Interviewer: What surface of the target does this binder cover?

Designer: A patch of helix, strand and loop on a bacterial enamine/imine deaminase, where nonpolar side chains and glycines lie among charged residues. The binder is an 80-residue minibinder. All structures and outcomes here are computed, not measured.

Interviewer: The target sequence is: MGYAKREIDCNRVAKSKSPLAQGIMYGDLVFLSGQLGKNPDTGRLEDGTYSQTSRAMENIRQILDSIGLGMEDIIKTTIYMVDMSSIAEVNKAYSDYFQAKLPARSCVGVAELAGGAVVEIEIIAGR

The starting binder, our first reference, is: MKYDSFQQKAIARNAKVDVDNYTLEQLEELLKNTPAESYDLADLFAIQIQLLWVSEKKSKKWQELLAEVEKAIAKAEAAQ

In silico complex, binder last:
Amino acid sequence: MGYAKREIDCNRVAKSKSPLAQGIMYGDLVFLSGQLGKNPDTGRLEDGTYSQTSRAMENIRQILDSIGLGMEDIIKTTIYMVDMSSIAEVNKAYSDYFQAKLPARSCVGVAELAGGAVVEIEIIAGR
Amino acid sequence: MKYDSFQQKAIARNAKVDVDNYTLEQLEELLKNTPAESYDLADLFAIQIQLLWVSEKKSKKWQELLAEVEKAIAKAEAAQ
């Protein structure tokens, strides 16, 4: 017997025009669509790798908060980057969002990301 | 807001209520029988966390219950 899929619809982050749910809750697990460093007030990407990384993480935090979870509930992070030479900058912004336990992580280089983004971050969380 | 998500969950671990896995309907009945203002902060955080977890459509009933809990949290935090 499977669980019902429940769609997340958080208004505190930029909405996507692509055919996706912002996230899906399934049992105790949560799967978020990848987040870009889009500012929810302007709808535009932040300028540069550090700021886009921080914004993507903040967007994730806001979505998790809307369903009663926090960054401590992240199990797995996948980071997509167009320029792997910037990984130290990404790691600096990323690490600010965790206090003690770190999630499992993959970080990979990709040819390009939507909207000319330099970083995209997706997560799996659980309660 | 006085506490972040991590702190709220840590405080909620001391809750006397056990609302894990409550449905929206069970949370409604809980708050109908015992108004949010009568709970301490640990119970309020536990109720808020579960209330946020169960609603996918942000129904009017859910919004009313969340507002009641948020108001009680604000009052409890101001009294500290």
């Amino acid at each position: 017997m499977g669980y019902a899929k429940r769609e997340i619809d958080c208004n505190r982050v930029a909405k996507s025009k692509s055919p996706l749910a912002q996230g899906i809750m399934y049992g105790d697990l949560v799967f978020l669509s990848g987040q870009l460093g889009k500012n929810p007030d302007t709808g535009r990407l932040e300028d540069g790798t550090y700021s886009q990384t921080s914004r993507a993480m903040e967007n994730i935090r806001q979505i998790l908060d809307s369903i009663g979870l926090g960054m401590e509930d992240i199990i797995k992070t996948t980071i997509y980057m167009v320029d792997m030479s910037s990984i130290a900058e990404v790691n600096k912004a990323y690490s600010d969002y965790f206090q003690a336990k770190l999630p499992a992580r993959s970080c990979v280089g990709v040819a390009e990301l939507a909207g000319g983004a330099v970083v995209e971050i997706e997560i799996i969380a659980g309660r | 807001m006085k506490y972040d998500s991590f702190q709220q969950k840590a405080i909620a671990r001391n809750a006397k209520v056990d609302v894990d896995n409550y449905t929206l309907e069970q949370l409604e009945e809980l708050l109908k029988n015992t108004p949010a203002e009568s709970y301490d902060l640990a119970d309020l955080f536990a109720i808020q966390i579960q209330l946020l977890w169960v609603s996918e459509k942000k129904s009017k009933k859910w919004q009313e219950l969340l507002a009641e809990v948020e108001k009680a949290i604000a009052k409890a935090e101001a009294a500290q």

What comes of mutating the binder's isoleucine 49 to threonine and glutamate 56 to alanine?

Designer: The pair is predicted to be harmless, and the reference stays. Position 49, in helix 3, only grazes target Gly68 either way. Loop residue 56 stops resting against target Arg6, apparently at little cost.

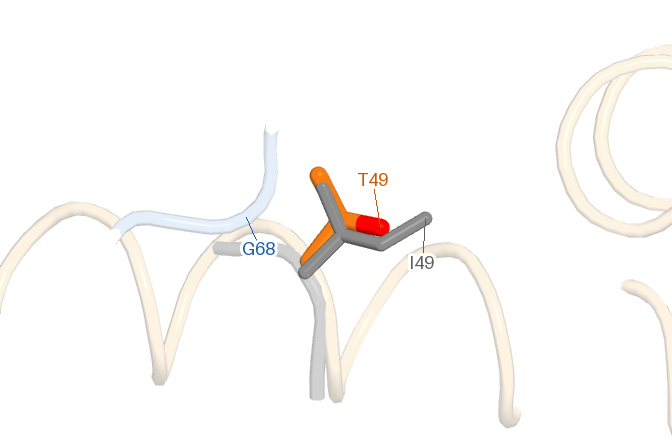
Isoleucine 49 to threonine near target Gly68, with the old side chain gray, the new one orange and the target blue. These views use one predicted model apiece and draw its polar contacts as dashes; some don't hold up in repeat predictions, and the text doesn't count them.

Interviewer: And phenylalanine 6 to alanine with tryptophan 53 to arginine?

Designer: A large predicted loss, with no reliable bound arrangement. In the reference, binder Trp53 lies against target Met25, Asp28, Val30, Leu69 and Arg127, and arginine probably suits that partly nonpolar site poorly. Binder Phe6, which meets target Glu72 and Gln99, is removed too, so the blame is uncertain.

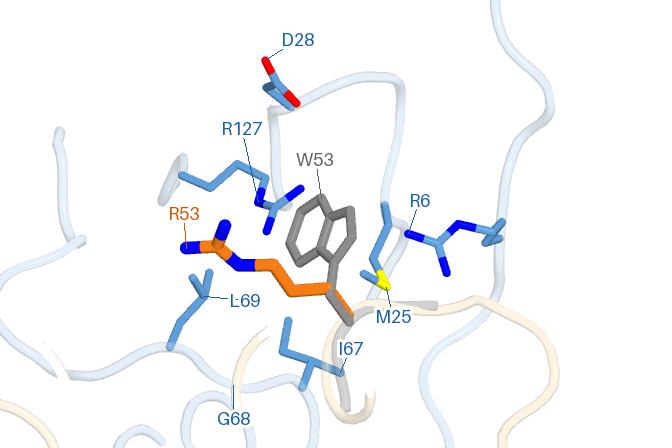
Tryptophan 53 to arginine, overlaid on the reference pose near target Met25, Asp28 and Leu69.

Interviewer: What about leucine 52 to tryptophan and glutamate 56 to glutamine?

Designer: Predicted affinity decreases sharply, and the binder cannot be placed confidently. Its Leu52, in helix 3, normally fits against target Ser66, Ile67 and Gly68. A bulky indole may not fit there, though the change beside target Arg6 could contribute.

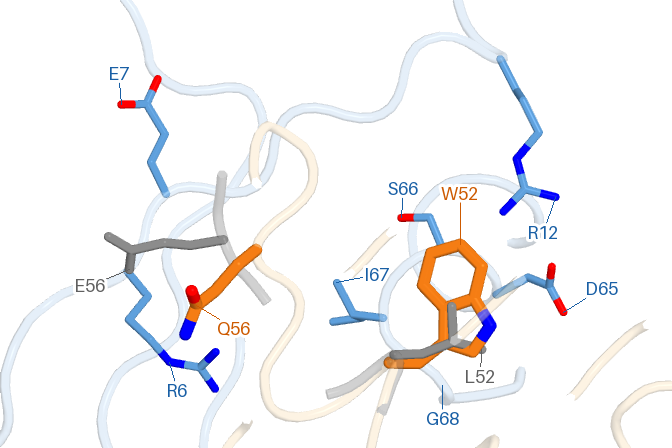
Leucine 52 to tryptophan and glutamate 56 to glutamine, overlaid on the reference pose near target Ile67 and Arg6.

Interviewer: Leucine 52 to isoleucine, with glutamate 56 to leucine?

Designer: This is a far poorer predicted binder, again without a dependable pose. Isoleucine matches leucine in size but branches nearer the backbone, so shape may matter against target Ser66 to Gly68. This variant alone cannot separate the two mutations.

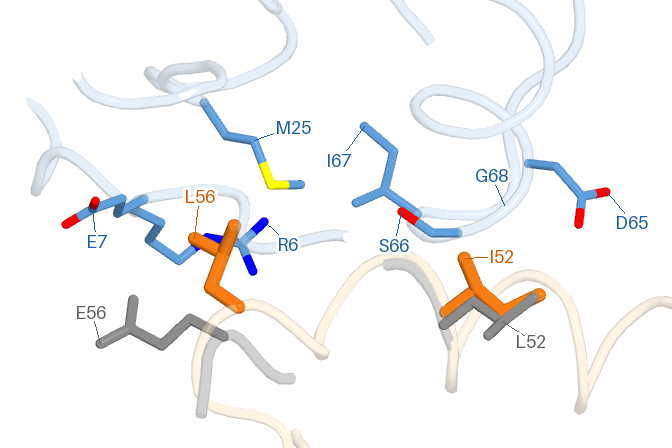
Leucine 52 to isoleucine and glutamate 56 to leucine, overlaid on the reference pose near target Ile67 and Arg6.

Interviewer: How do serine 5 to arginine and alanine 10 to glutamate fare?

Designer: They are predicted to improve binding, and this variant becomes the reference. In helix 1, Ser5 hydrogen-bonds to target Glu72. Arg5 instead reaches target Asp65, forming a salt bridge and a hydrogen bond to its backbone, and lies along target Gly68, Leu69 and Gly70. Glu10 makes no steady contact, so arginine is the likelier cause. Other contacts shift too: binder Lys57 bonds to the backbone of target Ser66, while binder Lys9 loses its salt bridge to target Glu72.

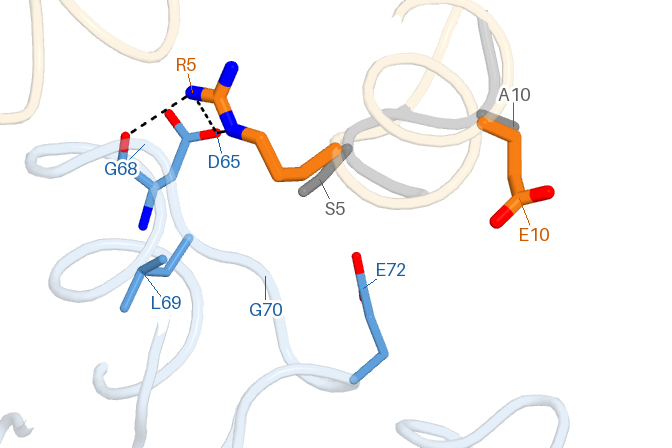
Serine 5 to arginine and alanine 10 to glutamate, with target Asp65, Gly68 and Glu72.

Interviewer: What of phenylalanine 6 to serine plus isoleucine 49 to phenylalanine?

Designer: Predicted affinity is about level, so neither is kept. Position 6 loosens against target Glu72, and position 49 against target Gly68, suggesting that neither contact carries much weight.

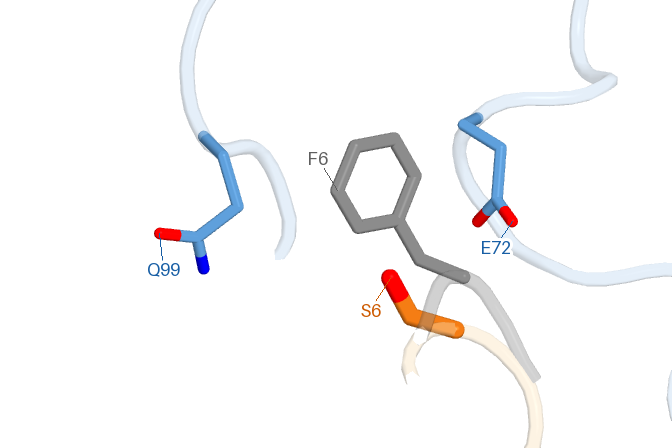
Phenylalanine 6 to serine beside target Glu72 and Gln99.

Interviewer: And aspartate 20 to glutamate with glutamate 56 to leucine?

Designer: A predicted gain, and both carry forward. Binder loop residue 20, which previously just brushes target Arg127, now makes a backbone hydrogen bond with it. Leu56 settles against target Arg6, where Glu56 has no steady contact in the outgoing reference. Either could help. Since leucine is acceptable at 56, Ile52 looks responsible for the earlier loss.

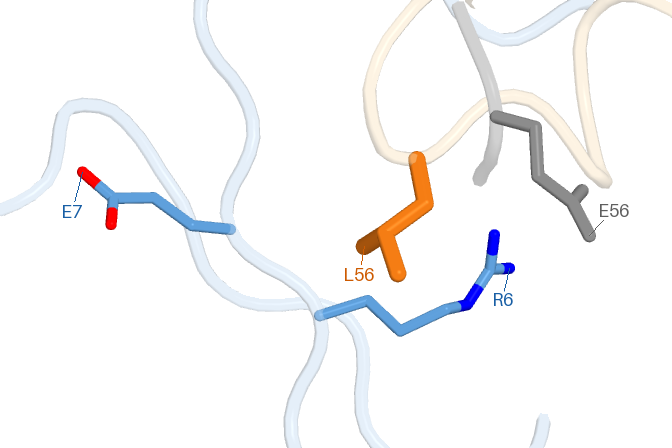
Glutamate 56 to leucine beside target Arg6 and Glu7.

Interviewer: What happens with glutamate 20 to lysine and leucine 52 to histidine?

Designer: They are predicted to impair binding. Lys20 keeps the backbone hydrogen bond with target Arg127, but His52 holds only target Ile67, letting go of Ser66 and Gly68. The flat, more polar ring probably covers that stretch less well.

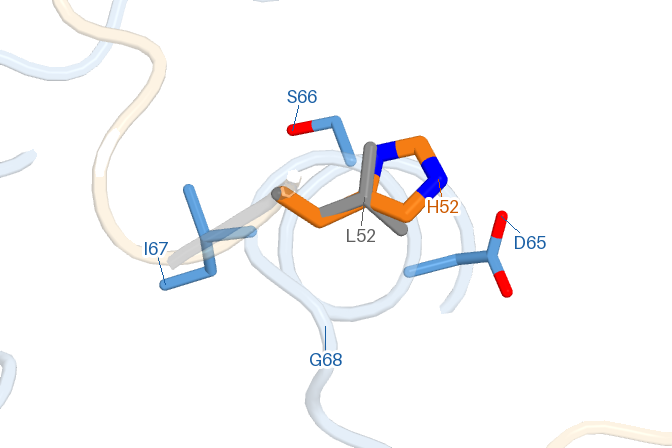
Leucine 52 to histidine beside target Ser66, Ile67 and Gly68.

Interviewer: Arginine 5 to methionine, together with leucine 52 to phenylalanine?

Designer: That is predicted to be very harmful, and no trustworthy pose emerges. Methionine lacks the charge to pair with target Asp65, and phenylalanine may crowd the stretch around target Ile67. Either or both could explain it.

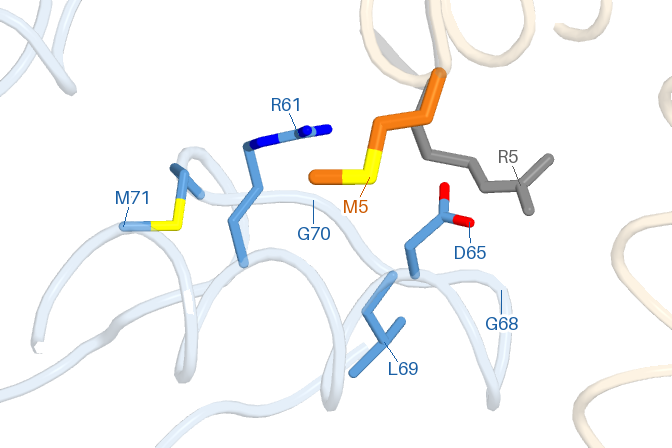
Arginine 5 to methionine, overlaid on the reference pose near target Asp65, Gly68 and Leu69.

Interviewer: How about glutamine 50 to phenylalanine and tryptophan 53 to lysine?

Designer: Predicted affinity decreases steeply, leaving the binder's placement uncertain. Phenylalanine cannot reproduce the hydrogen bond from binder Gln50 to target Arg127, and lysine offers no broad ring for target Met25, Val30 and Leu69. Both variants lacking Trp53 fare badly, which points to that residue without isolating it.

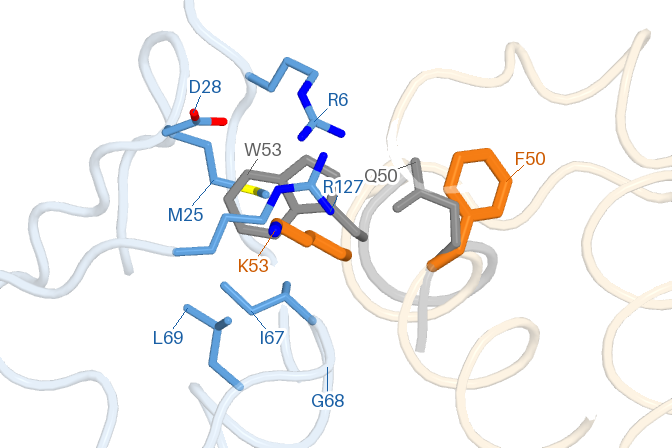
Tryptophan 53 to lysine and glutamine 50 to phenylalanine, overlaid on the reference pose near target Met25, Leu69 and Arg127.

Interviewer: And isoleucine 49 to phenylalanine with leucine 52 to methionine?

Designer: A poorer predicted binder. Met52 meets the same target residues as leucine, while Phe49 only skims target Gly68 and binder Arg5 slips off it. The contacts explain this incompletely. Phe49 is tolerated in an earlier variant, so methionine's greater flexibility may be the cost.

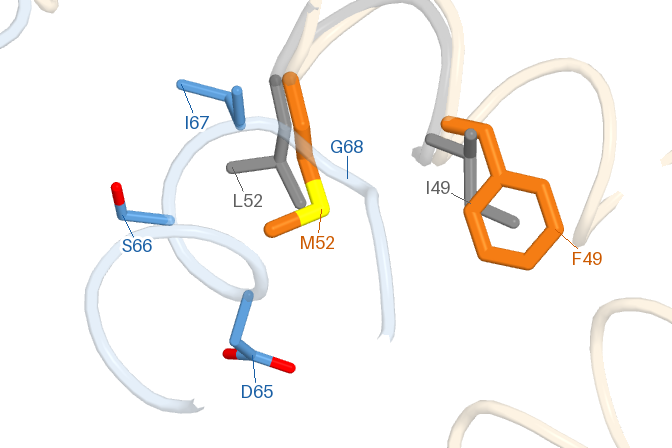
Leucine 52 to methionine and isoleucine 49 to phenylalanine, with target Ser66, Ile67 and Gly68.

Interviewer: What do phenylalanine 6 to alanine and leucine 56 to aspartate do?

Designer: They are predicted to be harmless, and the reference stands. Ala6 gives up most of the ring's contact with target Glu72 and Gln99, and Asp56 leaves target Arg6. New links from binder Lys9 to target Glu72 and binder Asn21 to target Arg127 may compensate.

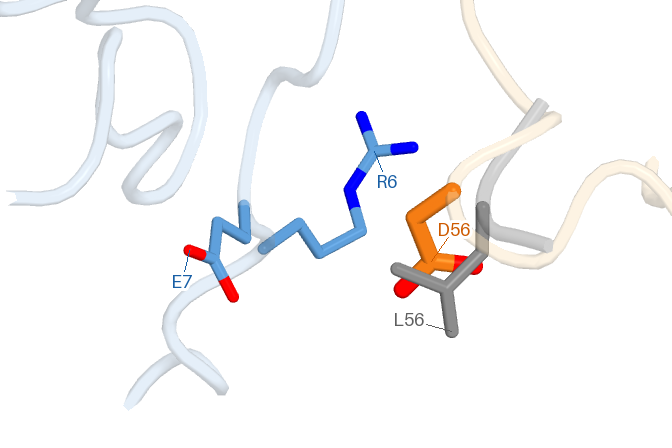
Leucine 56 to aspartate near target Arg6 and Glu7.

Interviewer: And phenylalanine 6 to alanine with leucine 56 to glutamate?

Designer: Predicted binding is essentially unchanged, so the reference stays. The longer acid forms a salt bridge with target Arg6, yet brings no net benefit. Surface charge pairs often gain little because water competes for both partners.

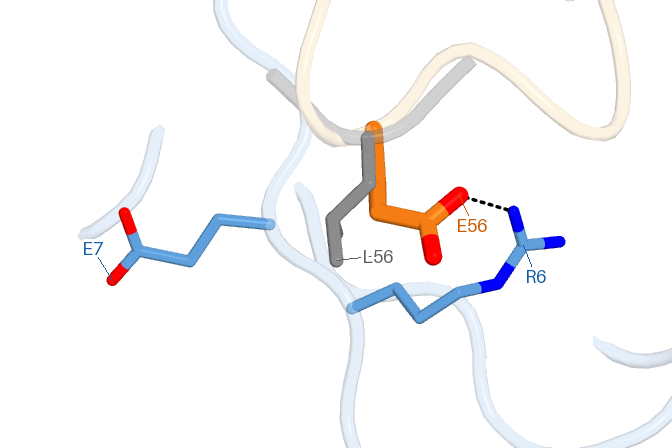
Leucine 56 to glutamate near target Arg6 and Glu7.

Interviewer: What about phenylalanine 6 to serine and leucine 56 to alanine?

Designer: Predicted affinity increases, making this the reference. Ser6 hydrogen-bonds to target Glu72, Ala56 merely brushes target Arg6 and Glu7, and binder Asn21 replaces Glu20 in bonding to target Arg127. Both new residues appear earlier in neutral variants, so the benefit may depend on their combination or surroundings.

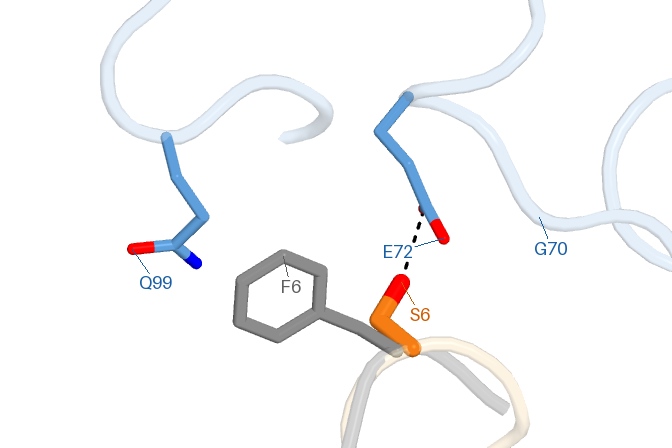
Phenylalanine 6 to serine with target Gly70, Glu72 and Gln99.

Interviewer: Serine 6 to alanine and lysine 9 to alanine?

Designer: A large predicted loss. Helix 1 gives up both the Ser6 hydrogen bond to target Glu72 and the Lys9 salt bridge to target Asp73, and binder Asn21 releases target Arg127. Alanines offer the acidic pair neither charge nor a side-chain donor.

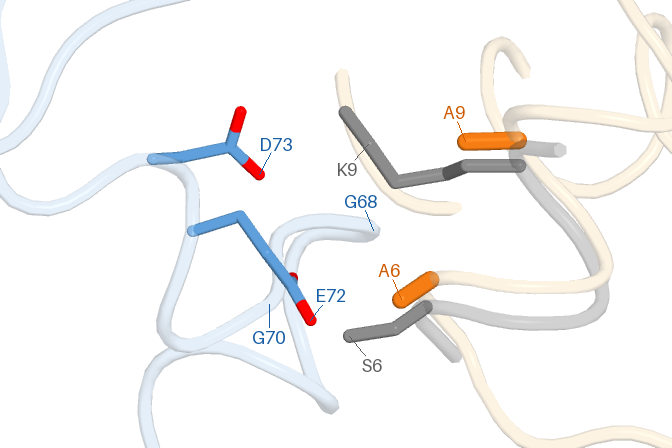
Lysine 9 to alanine and serine 6 to alanine beside target Glu72 and Asp73.

Interviewer: And serine 6 to alanine with isoleucine 49 to leucine?

Designer: This pair is predicted to be harmless, and the reference is retained. Leu49 rests on target Gly68 as isoleucine does. The hydrogen bond to target Glu72 disappears without evident cost, which implicates the removal of binder Lys9 in the preceding loss.

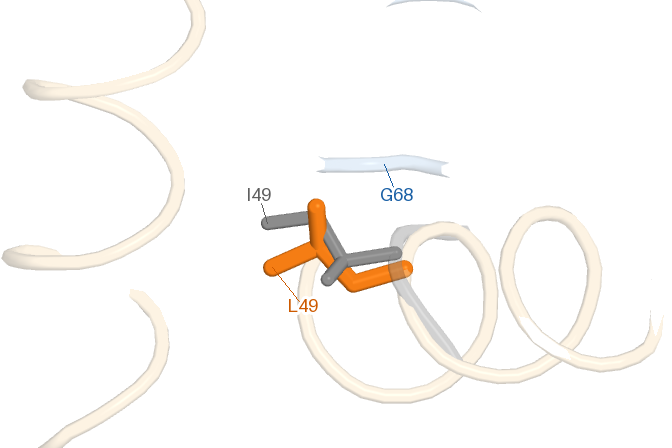
Isoleucine 49 to leucine beside target Gly68.

Interviewer: Which design comes out best overall?

Designer: The current reference, a far better predicted binder than the start, with a confidently modelled interface: MKYDRSQQKEIARNAKVDVENYTLEQLEELLKNTPAESYDLADLFAIQIQLLWVSAKKSKKWQELLAEVEKAIAKAEAAQ

It carries serine 5 to arginine, phenylalanine 6 to serine, alanine 10 to glutamate, aspartate 20 to glutamate and glutamate 56 to alanine.

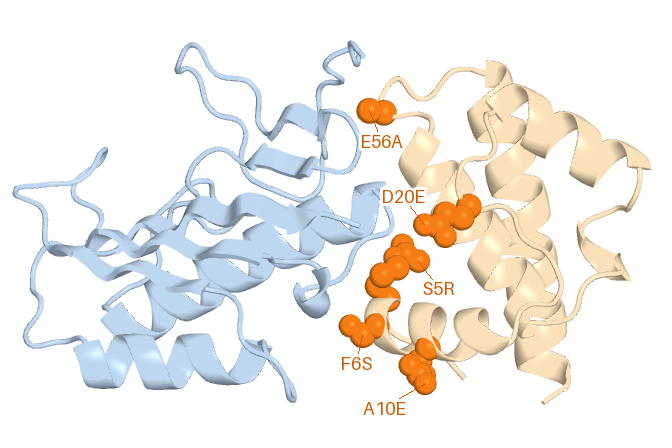
The whole final complex, target pale blue and binder pale orange, with side chains that differ from the start as orange spheres.

Interviewer: So what does this target want from a binder?

Designer: Because the mutations come in pairs, individual roles are inferred. On helix 3, the predictions favor tryptophan at 53 against target Met25, Val30 and Leu69, and leucine at 52 against target Ser66 to Gly68. On helix 1, they favor long, positive side chains: arginine at 5 for target Asp65 and lysine at 9 for target Asp73. Binder Gln50 supplies a hydrogen bond to target Arg127, though its own importance is unresolved. Binder positions 6, 49 and 56 accept varied side chains, with small ones at 6 and 56 in the best combination. The predictions argue against a positive charge in place of Trp53, against rings, isoleucine or methionine at 52, and against stripping the positive charges from helix 1.